Designing a helical minibinder against a MarR family regulator

The surface covered by this binder was a patch of helices, loops and short strands, with exposed hydrophobic side chains bordered by charged ones. It belongs to a DNA-binding transcriptional regulator of the MarR family from Alphaproteobacteria. All structures and outcomes here were computed, with each change judged from a modelled interface rather than measured.

Target sequence: MSILSPQNSIPDALPGPPFFGALLRVVWQHVRDRMLQAIHEAGFADFQEAHFAVFSFPLPDGMRPSELARQKRMSRQAVNYLLSQLEDLGYVERRAADGSDRRLVYLTPRGHEVVAAIFGCLRQLHEQWSKEVGKERFDDFVDVLKQLSTKAQEPTNR

Starting binder, 86 residues in three helices: DDEEIYRRYIEEIRESLEELFLLLFLASNEEDFEQARDQMKNVKKLVDKASKYGDDGDEFKFYKRRFEFLKVQYRNSYKQYMRRNQ

Predicted starting complex, target first:
Amino acid sequence: MSILSPQNSIPDALPGPPFFGALLRVVWQHVRDRMLQAIHEAGFADFQEAHFAVFSFPLPDGMRPSELARQKRMSRQAVNYLLSQLEDLGYVERRAADGSDRRLVYLTPRGHEVVAAIFGCLRQLHEQWSKEVGKERFDDFVDVLKQLSTKAQEPTNR
Amino acid sequence: DDEEIYRRYIEEIRESLEELFLLLFLASNEEDFEQARDQMKNVKKLVDKASKYGDDGDEFKFYKRRFEFLKVQYRNSYKQYMRRNQ
């Protein structure tokens, strides 16, 4: 299946930078759909699309819920709701650190299997798209995404 | 002081594992995979050093589990890379 399906027709040419966000959203939606399908096919049918809000990079593995809320730009209540669901389903667990009343969130072995399914899906999608657009062109696209992603994650010097 | 040194190693392990995750997630050429290999060696060194200062606490145990998982992901990703570029 190509990156763009006929049912999501795009005009012949999209001028200028204002359309990049819409294109990114369309492509990202497809990636999320493929990841969810791969997770379900791996045997994790109870994993829901909403869980990606917390079960995504940075992963809830060695983090405080408050830190996770800040990094995901979510309320603490929303994060705790989703973490409770993921814990009930066996994908994460919360443990008090020794000598502290603060709890950290960790992935369980079942949670790691979900991440493995995601990595497998992303590797398959990489190969598919590389064939569809050409290896050199897709490699350049990935390099651009890496550059932009790295820049967005750098802390400000002030 | 032994507790302070142990905690410093644990923090370094956490940070090094986050970096390793990103290296593997974004790896697309031989240089990227070389950096991931170097980081895996660094994580192993830190884990070995931390183990001399304490028993397996919960946090250390979870970081060792994450390291084992990332080693598997490295092997799978590098195998795919090698097939694409042979």

On the binder's first helix, Phe21 lay against target Phe57, Leu59 and Phe119. Its third helix ran from the target's strands past His112 to Arg123. Each variant was compared with the baseline, the best design up to that point.

Asp32Ala + Glu59Arg + Tyr63His was predicted to bind far worse, and gave no reliable pose. Asp32, on the second helix, had formed a salt bridge with target Lys146, which alanine cannot make. The other two positions had only grazed the target near Tyr106, though their share of the damage is unknown.

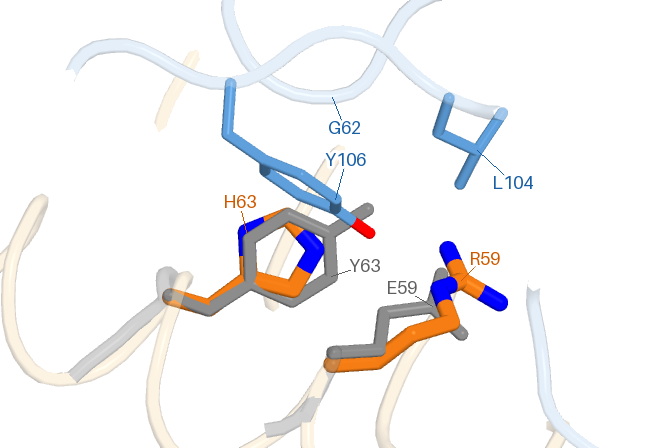
Glu59Arg and Tyr63His laid onto the earlier pose near target Gly62, Leu104 and Tyr106, with old side chains gray, new ones orange and target residues blue. Only one of the repeated predictions is pictured each time, with dashes for its possible hydrogen bonds; the text goes by what most predictions agree on, which may be fewer bonds.

Tyr63Leu + Ser77Met was a poorer predicted binder. On the third helix, methionine packed against target Arg123 where serine had hydrogen bonded to it, and Leu63 lost the tyrosine's light contact. Binder Gln80 gained a hydrogen bond to Arg123, apparently too little to compensate.

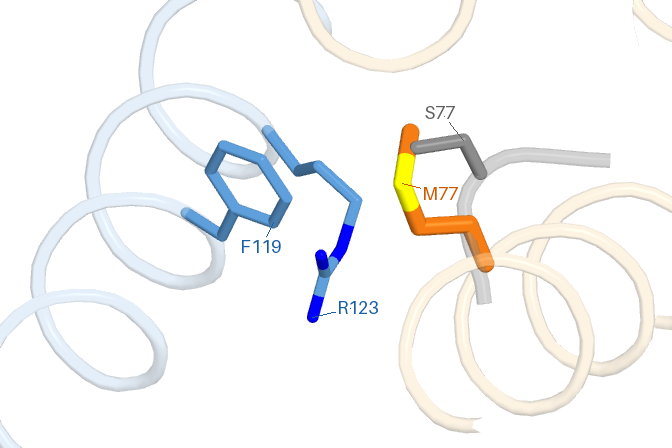
Ser77Met beside target Phe119 and Arg123.

For Phe21Ile + Phe62Leu + Gln80Arg, the predicted effect was strongly negative, with no trustworthy pose. The changes removed aromatic rings from the target's Phe57 patch and from its strands at Arg95 and Tyr106. Replacing Gln80 may also have set a positive charge against its former partner, target Arg123.

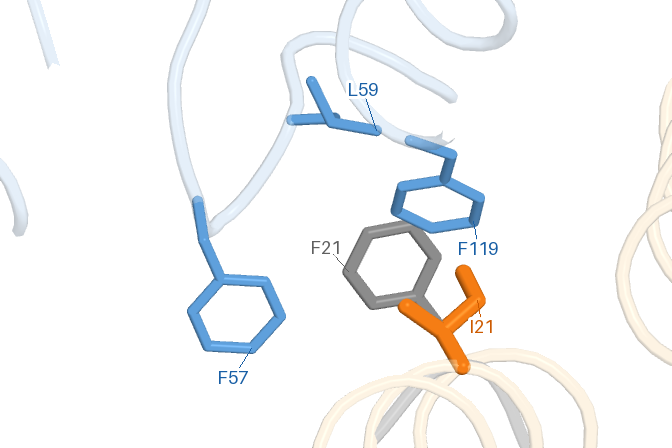
Phe21Ile laid onto the earlier pose, with target Phe57, Leu59 and Phe119.

Phe25Trp + Asp58Leu was expected to reduce affinity sharply, and could not be placed with confidence. Tryptophan may have been too bulky where Phe25 had packed on target Phe119 and Leu122, and leucine could not keep Asp58's salt bridge with target Arg95.

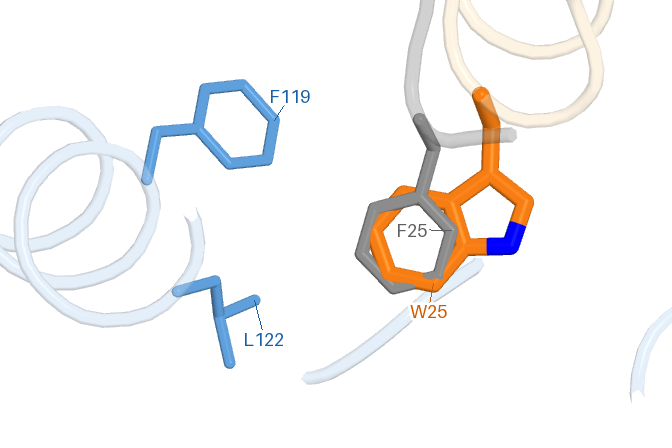
Phe25Trp next to target Phe119 and Leu122.

Arg66Lys + Phe69Asn + Asn76Glu was predicted to bind much worse, also without a dependable pose. Phe69 had covered target His112, Val115 and Ala116, a job poorly suited to a small polar amide. Lysine might also have been a weak stand-in for Arg66, which had gripped the side chain and backbone of target Asp61.

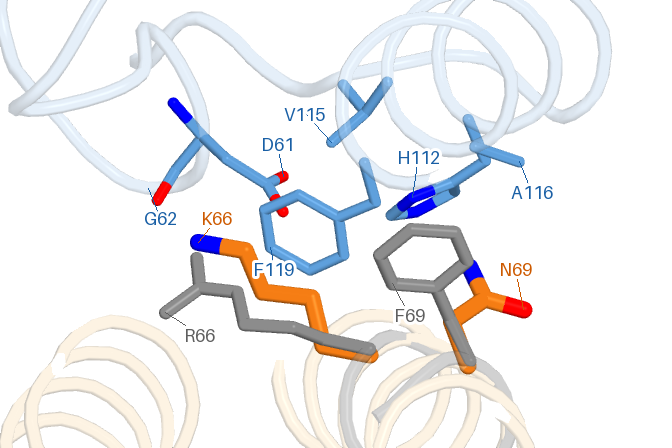
Arg66Lys and Phe69Asn laid onto the earlier pose near target Asp61, His112, Val115 and Ala116.

Glu59Ala + Phe62Met + Phe69Tyr was a far poorer predicted binder, and its placement was uncertain. Methionine removed the ring lying on the target's strands, while Tyr69 brought a hydroxyl to a largely nonpolar site. Either could have hurt, and the loss of Glu59 was not tested separately.

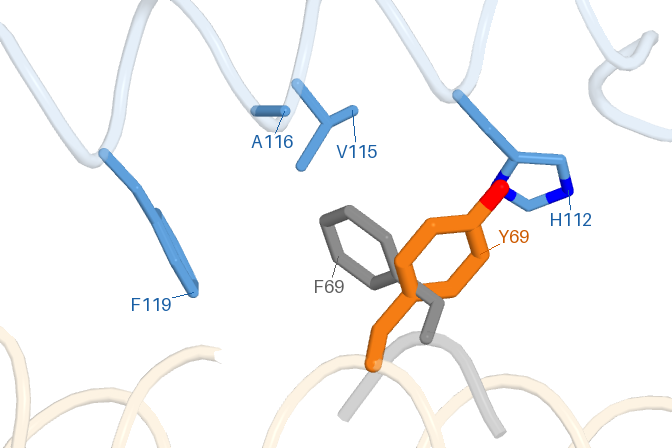
Phe69Tyr with target His112, Val115, Ala116 and Phe119.

The predicted effect of Phe62Leu + Arg84Gln was negative. Leucine still packed on target Arg95 and Tyr106 but no longer reached Glu93. Position 84 barely met the target before or after, so the smaller side chain at 62 seemed the likelier cause.

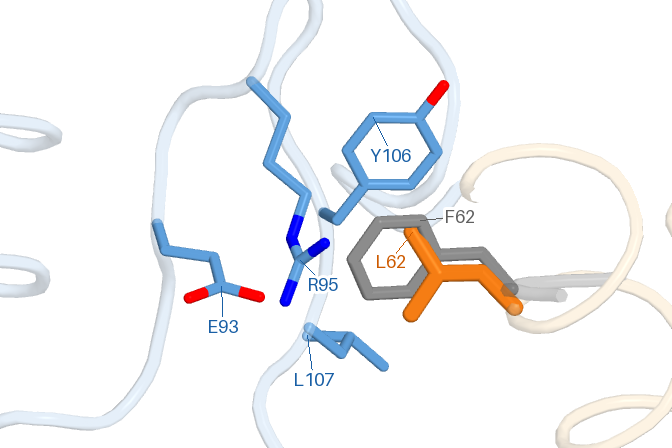
Phe62Leu among target Glu93, Arg95, Tyr106 and Leu107.

Asn42Arg + Phe62Tyr + Asn76Glu was predicted to bind far better and became the baseline. Tyr62 packed on target Asp61, Tyr106 and His112 and hydrogen bonded to the backbone of Leu107, something phenylalanine's ring cannot do. Glu76 packed on target Arg123, an oppositely charged neighbour, and binder Arg66 gained a hydrogen bond to target His112. Arg42 had no lasting contact. The tyrosine is an attractive explanation, but no variant isolated it.

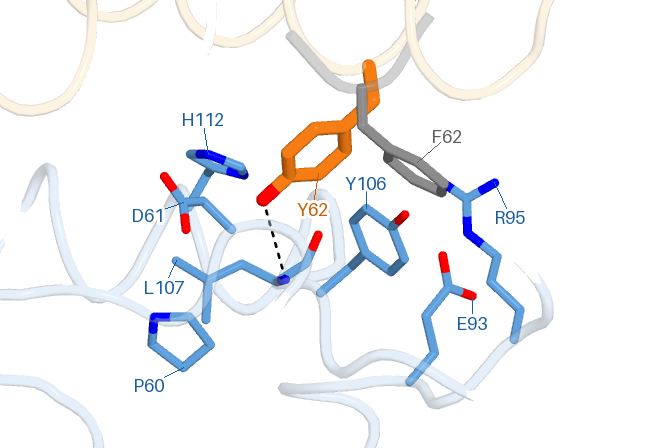
Phe62Tyr with target Asp61, Tyr106, Leu107 and His112.

Phe25Leu + Ser28Thr + Asp58Thr was expected to enhance affinity, and was carried forward. Thr28, in the binder's first loop, kept serine's hydrogen bond to target Lys146 and added packing on Val142. In this baseline Asp58 had sat near the like charge of target Asp98, and threonine hydrogen bonded to that residue instead. Binder Glu59 also gained a salt bridge with target Arg95. These gains may have outweighed Leu25's lighter contact with target Phe119 and Leu122.

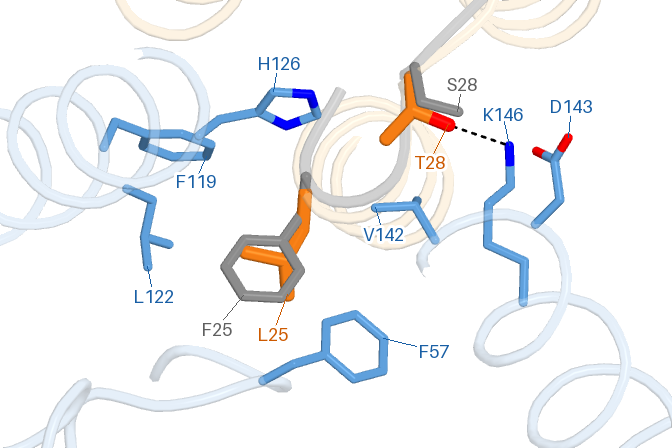
Ser28Thr and Phe25Leu near target Phe119, Leu122, Val142 and Lys146.

Glu18Arg + Arg84Met was a better predicted binder and took over as the baseline. Glu18, on the first helix, had packed on target Phe57 with its charge close to Asp61. Arginine formed salt bridges with target Asp61 and Glu67, plausibly turning repulsion into attraction. Met84 gave up a hydrogen bond to target His126 but packed on His126 and Glu127.

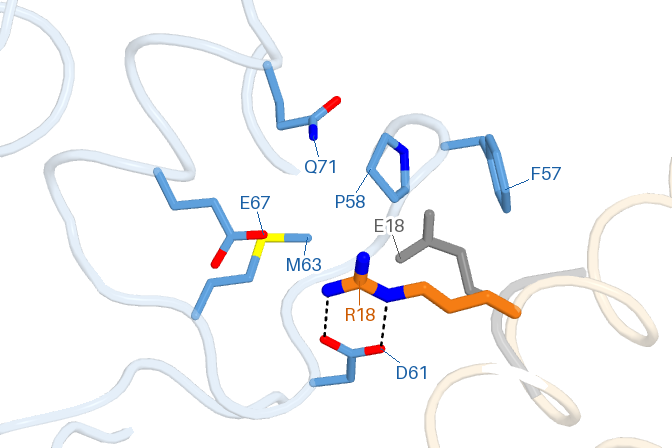
Glu18Arg with target Phe57, Asp61 and Glu67.

Arg14His + Gln80Glu + Asn85Asp had a large negative predicted effect. Arg14, a turn away from Arg18, had also been salt bridged to target Asp61 and Glu67, whereas histidine kept only a backbone hydrogen bond and some packing. Glu80 lost its hold on target Arg123 and sat near the negative Glu127, and Asp85 lost the hydrogen bond to target Lys135.

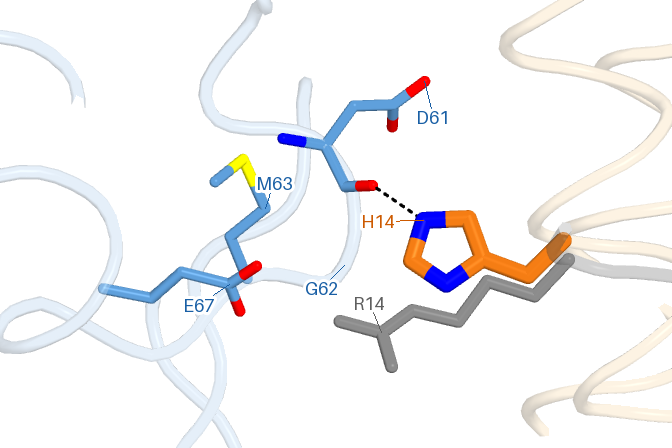
Arg14His at target Asp61, Gly62, Met63 and Glu67.

Arg14Lys + Leu22Thr + Gln80Leu was predicted to bind about equally well, so the baseline stayed. Lys14 lacked the salt bridges but remained positive, packing on target Asp61 and hydrogen bonding to the Gly62 backbone. Thr22 only brushed target Phe57, while Leu80 packed on target Arg123 and Glu127. Losses and gains may have cancelled.

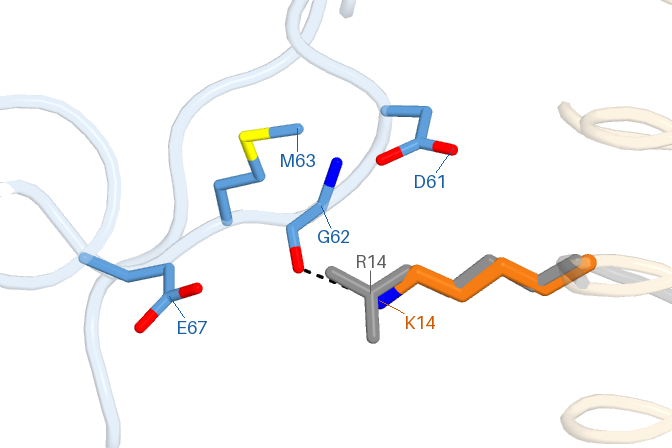
Arg14Lys beside target Asp61, Gly62 and Glu67.

Arg14Met + Glu59Ile was expected to reduce affinity greatly. Uncharged Met14 hardly reached the target's acidic loop, and binder Arg18 lost its salt bridges there too. Ile59 packed on target Tyr106 but could not hydrogen bond to it as glutamate had. Removing the negative charge near target Asp98 did not rescue the variant.

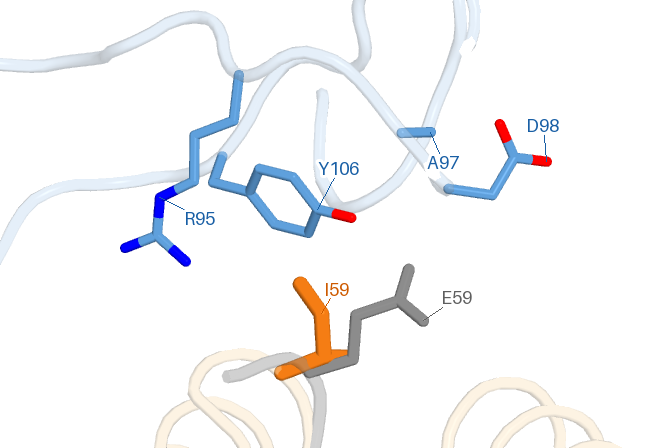
Glu59Ile near target Arg95, Asp98 and Tyr106.

Leu25Ala + Glu76Ile was a much poorer predicted binder. Alanine barely reached target Phe119, where leucine had packed in this baseline, although Ile76 gained packing on target Arg123. Binder Arg14 and Arg18 also lost their salt bridges to target Asp61, hinting that the smaller side chain let the first helix shift.

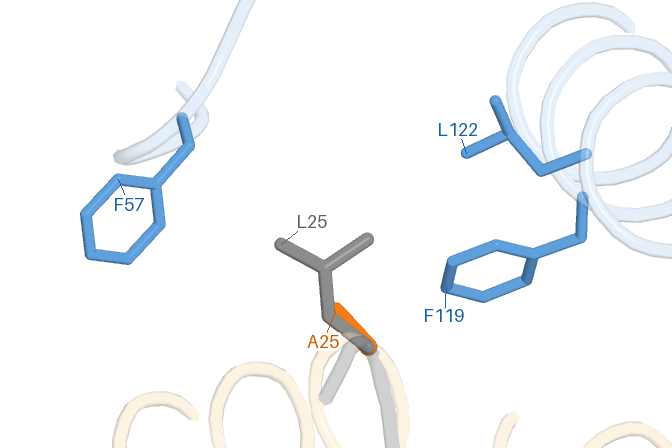
Leu25Ala facing target Phe57, Phe119 and Leu122.

With Phe21His + Glu76Thr + Ser77Lys, the design was predicted to bind far worse and had no credible pose. Histidine put a polar ring where Phe21 had nestled among target Phe57, Leu59, Val115 and Phe119. Beside target Arg123, the other changes removed a negative charge and added a positive one, probably an unfavorable exchange.

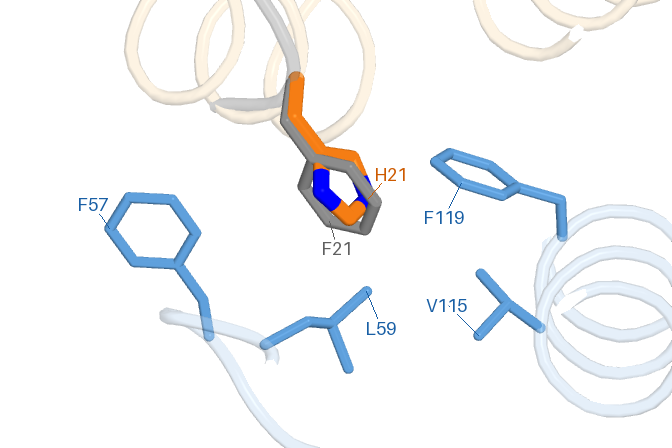
Phe21His laid onto the earlier pose, among target Phe57, Leu59, Val115 and Phe119.

The predicted effect of Arg18Val + Asn85Tyr was negative. Valine packed on target Phe57 but gave up the salt bridges to Asp61 and Glu67. Tyr85 packed on target Lys135 and Asp139 and hydrogen bonded to the latter, seemingly not enough to offset the lost charge pairing.

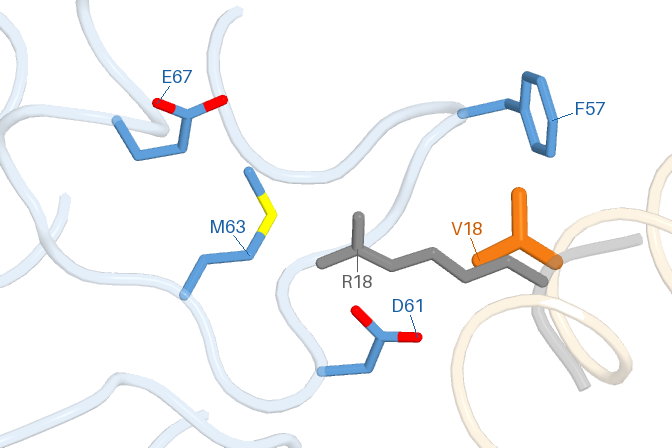
Arg18Val with target Phe57, Asp61 and Glu67.

Arg14Gly + Arg18Leu + Thr58Asp was expected to reduce affinity severely. Neither Gly14 nor Leu18 held a steady contact, leaving the target's acidic patch without either arginine, and glycine may also have loosened the helix. Asp58 only grazed target Arg95, much as threonine had in this baseline.

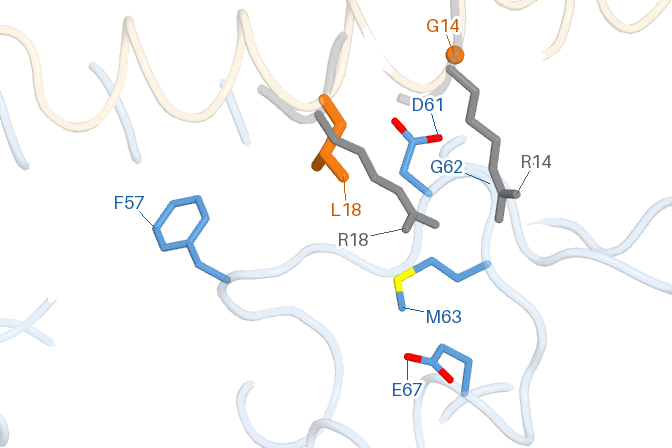
Arg14Gly and Arg18Leu opposite target Phe57, Asp61, Gly62 and Glu67.

Arg14Trp + Arg66Glu + Gln73Pro was predicted to bind much worse. Trp14 merely packed on target Asp61, and binder Arg18 lost its salt bridges. Glu66 kept a hydrogen bond to target His112 but brought negative charge toward the acidic loop. Pro73 lost glutamine's hydrogen bond to target Arg123 and probably strained the third helix.

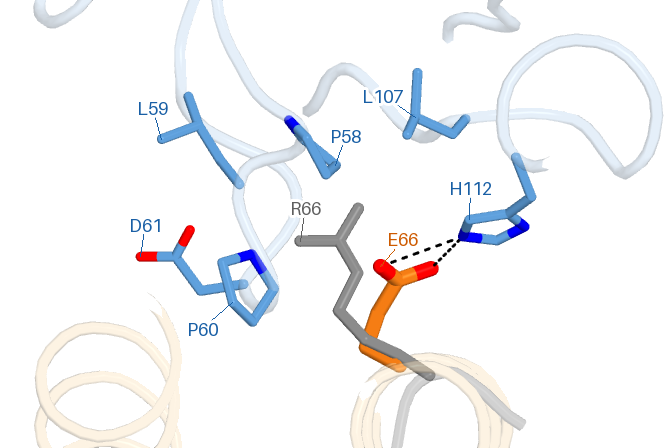
Arg66Glu near target Pro60, Asp61 and His112.

The best design overall was therefore Glu18Arg + Phe25Leu + Ser28Thr + Asn42Arg + Asp58Thr + Phe62Tyr + Asn76Glu + Arg84Met. It had a confidently modelled interface and was predicted to bind far better than the start.

Final sequence: DDEEIYRRYIEEIRESLRELFLLLLLATNEEDFEQARDQMKRVKKLVDKASKYGDDGTEFKYYKRRFEFLKVQYRESYKQYMRMNQ

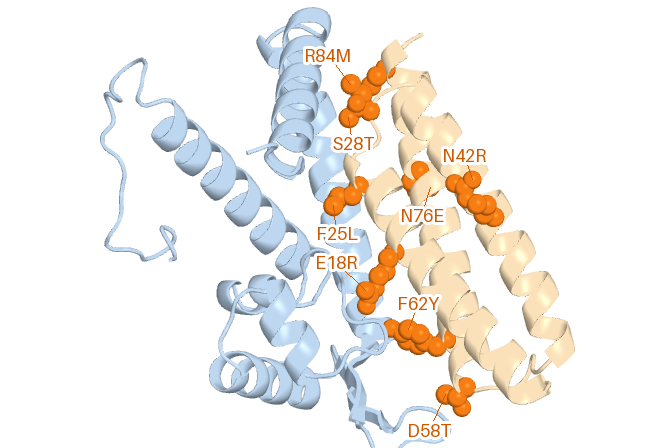
The whole final complex, with the target pale blue, the binder pale orange and side chains that differ from the start as orange spheres.

Since every variant combined changes, the preferences at individual positions are inferences. The predictions favored positive side chains at binder positions 14, 18 and 66, facing the target's acidic patch at Asp61 and Glu67, with lysine apparently tolerated at 14. They favored a hydrophobic center of Phe21, Leu25 and Phe69 over target Phe57, Leu59, Val115, Ala116 and Phe119, and tyrosine at 62 to reach the backbone of target Leu107. At the edges, the preferred design had Thr28 and Asp32 at target Lys146, Gln73 and Ser77 hydrogen bonding to target Arg123, and Met84 on target His126 and Glu127.

The predictions argued against polar replacements for Phe21 or Phe69, alanine or tryptophan at 25, and proline within the third helix. They also disfavored variants that removed positive charge from the first helix at 14 or 18, added it beside target Arg123, or placed acids close to target Asp61 or Glu127.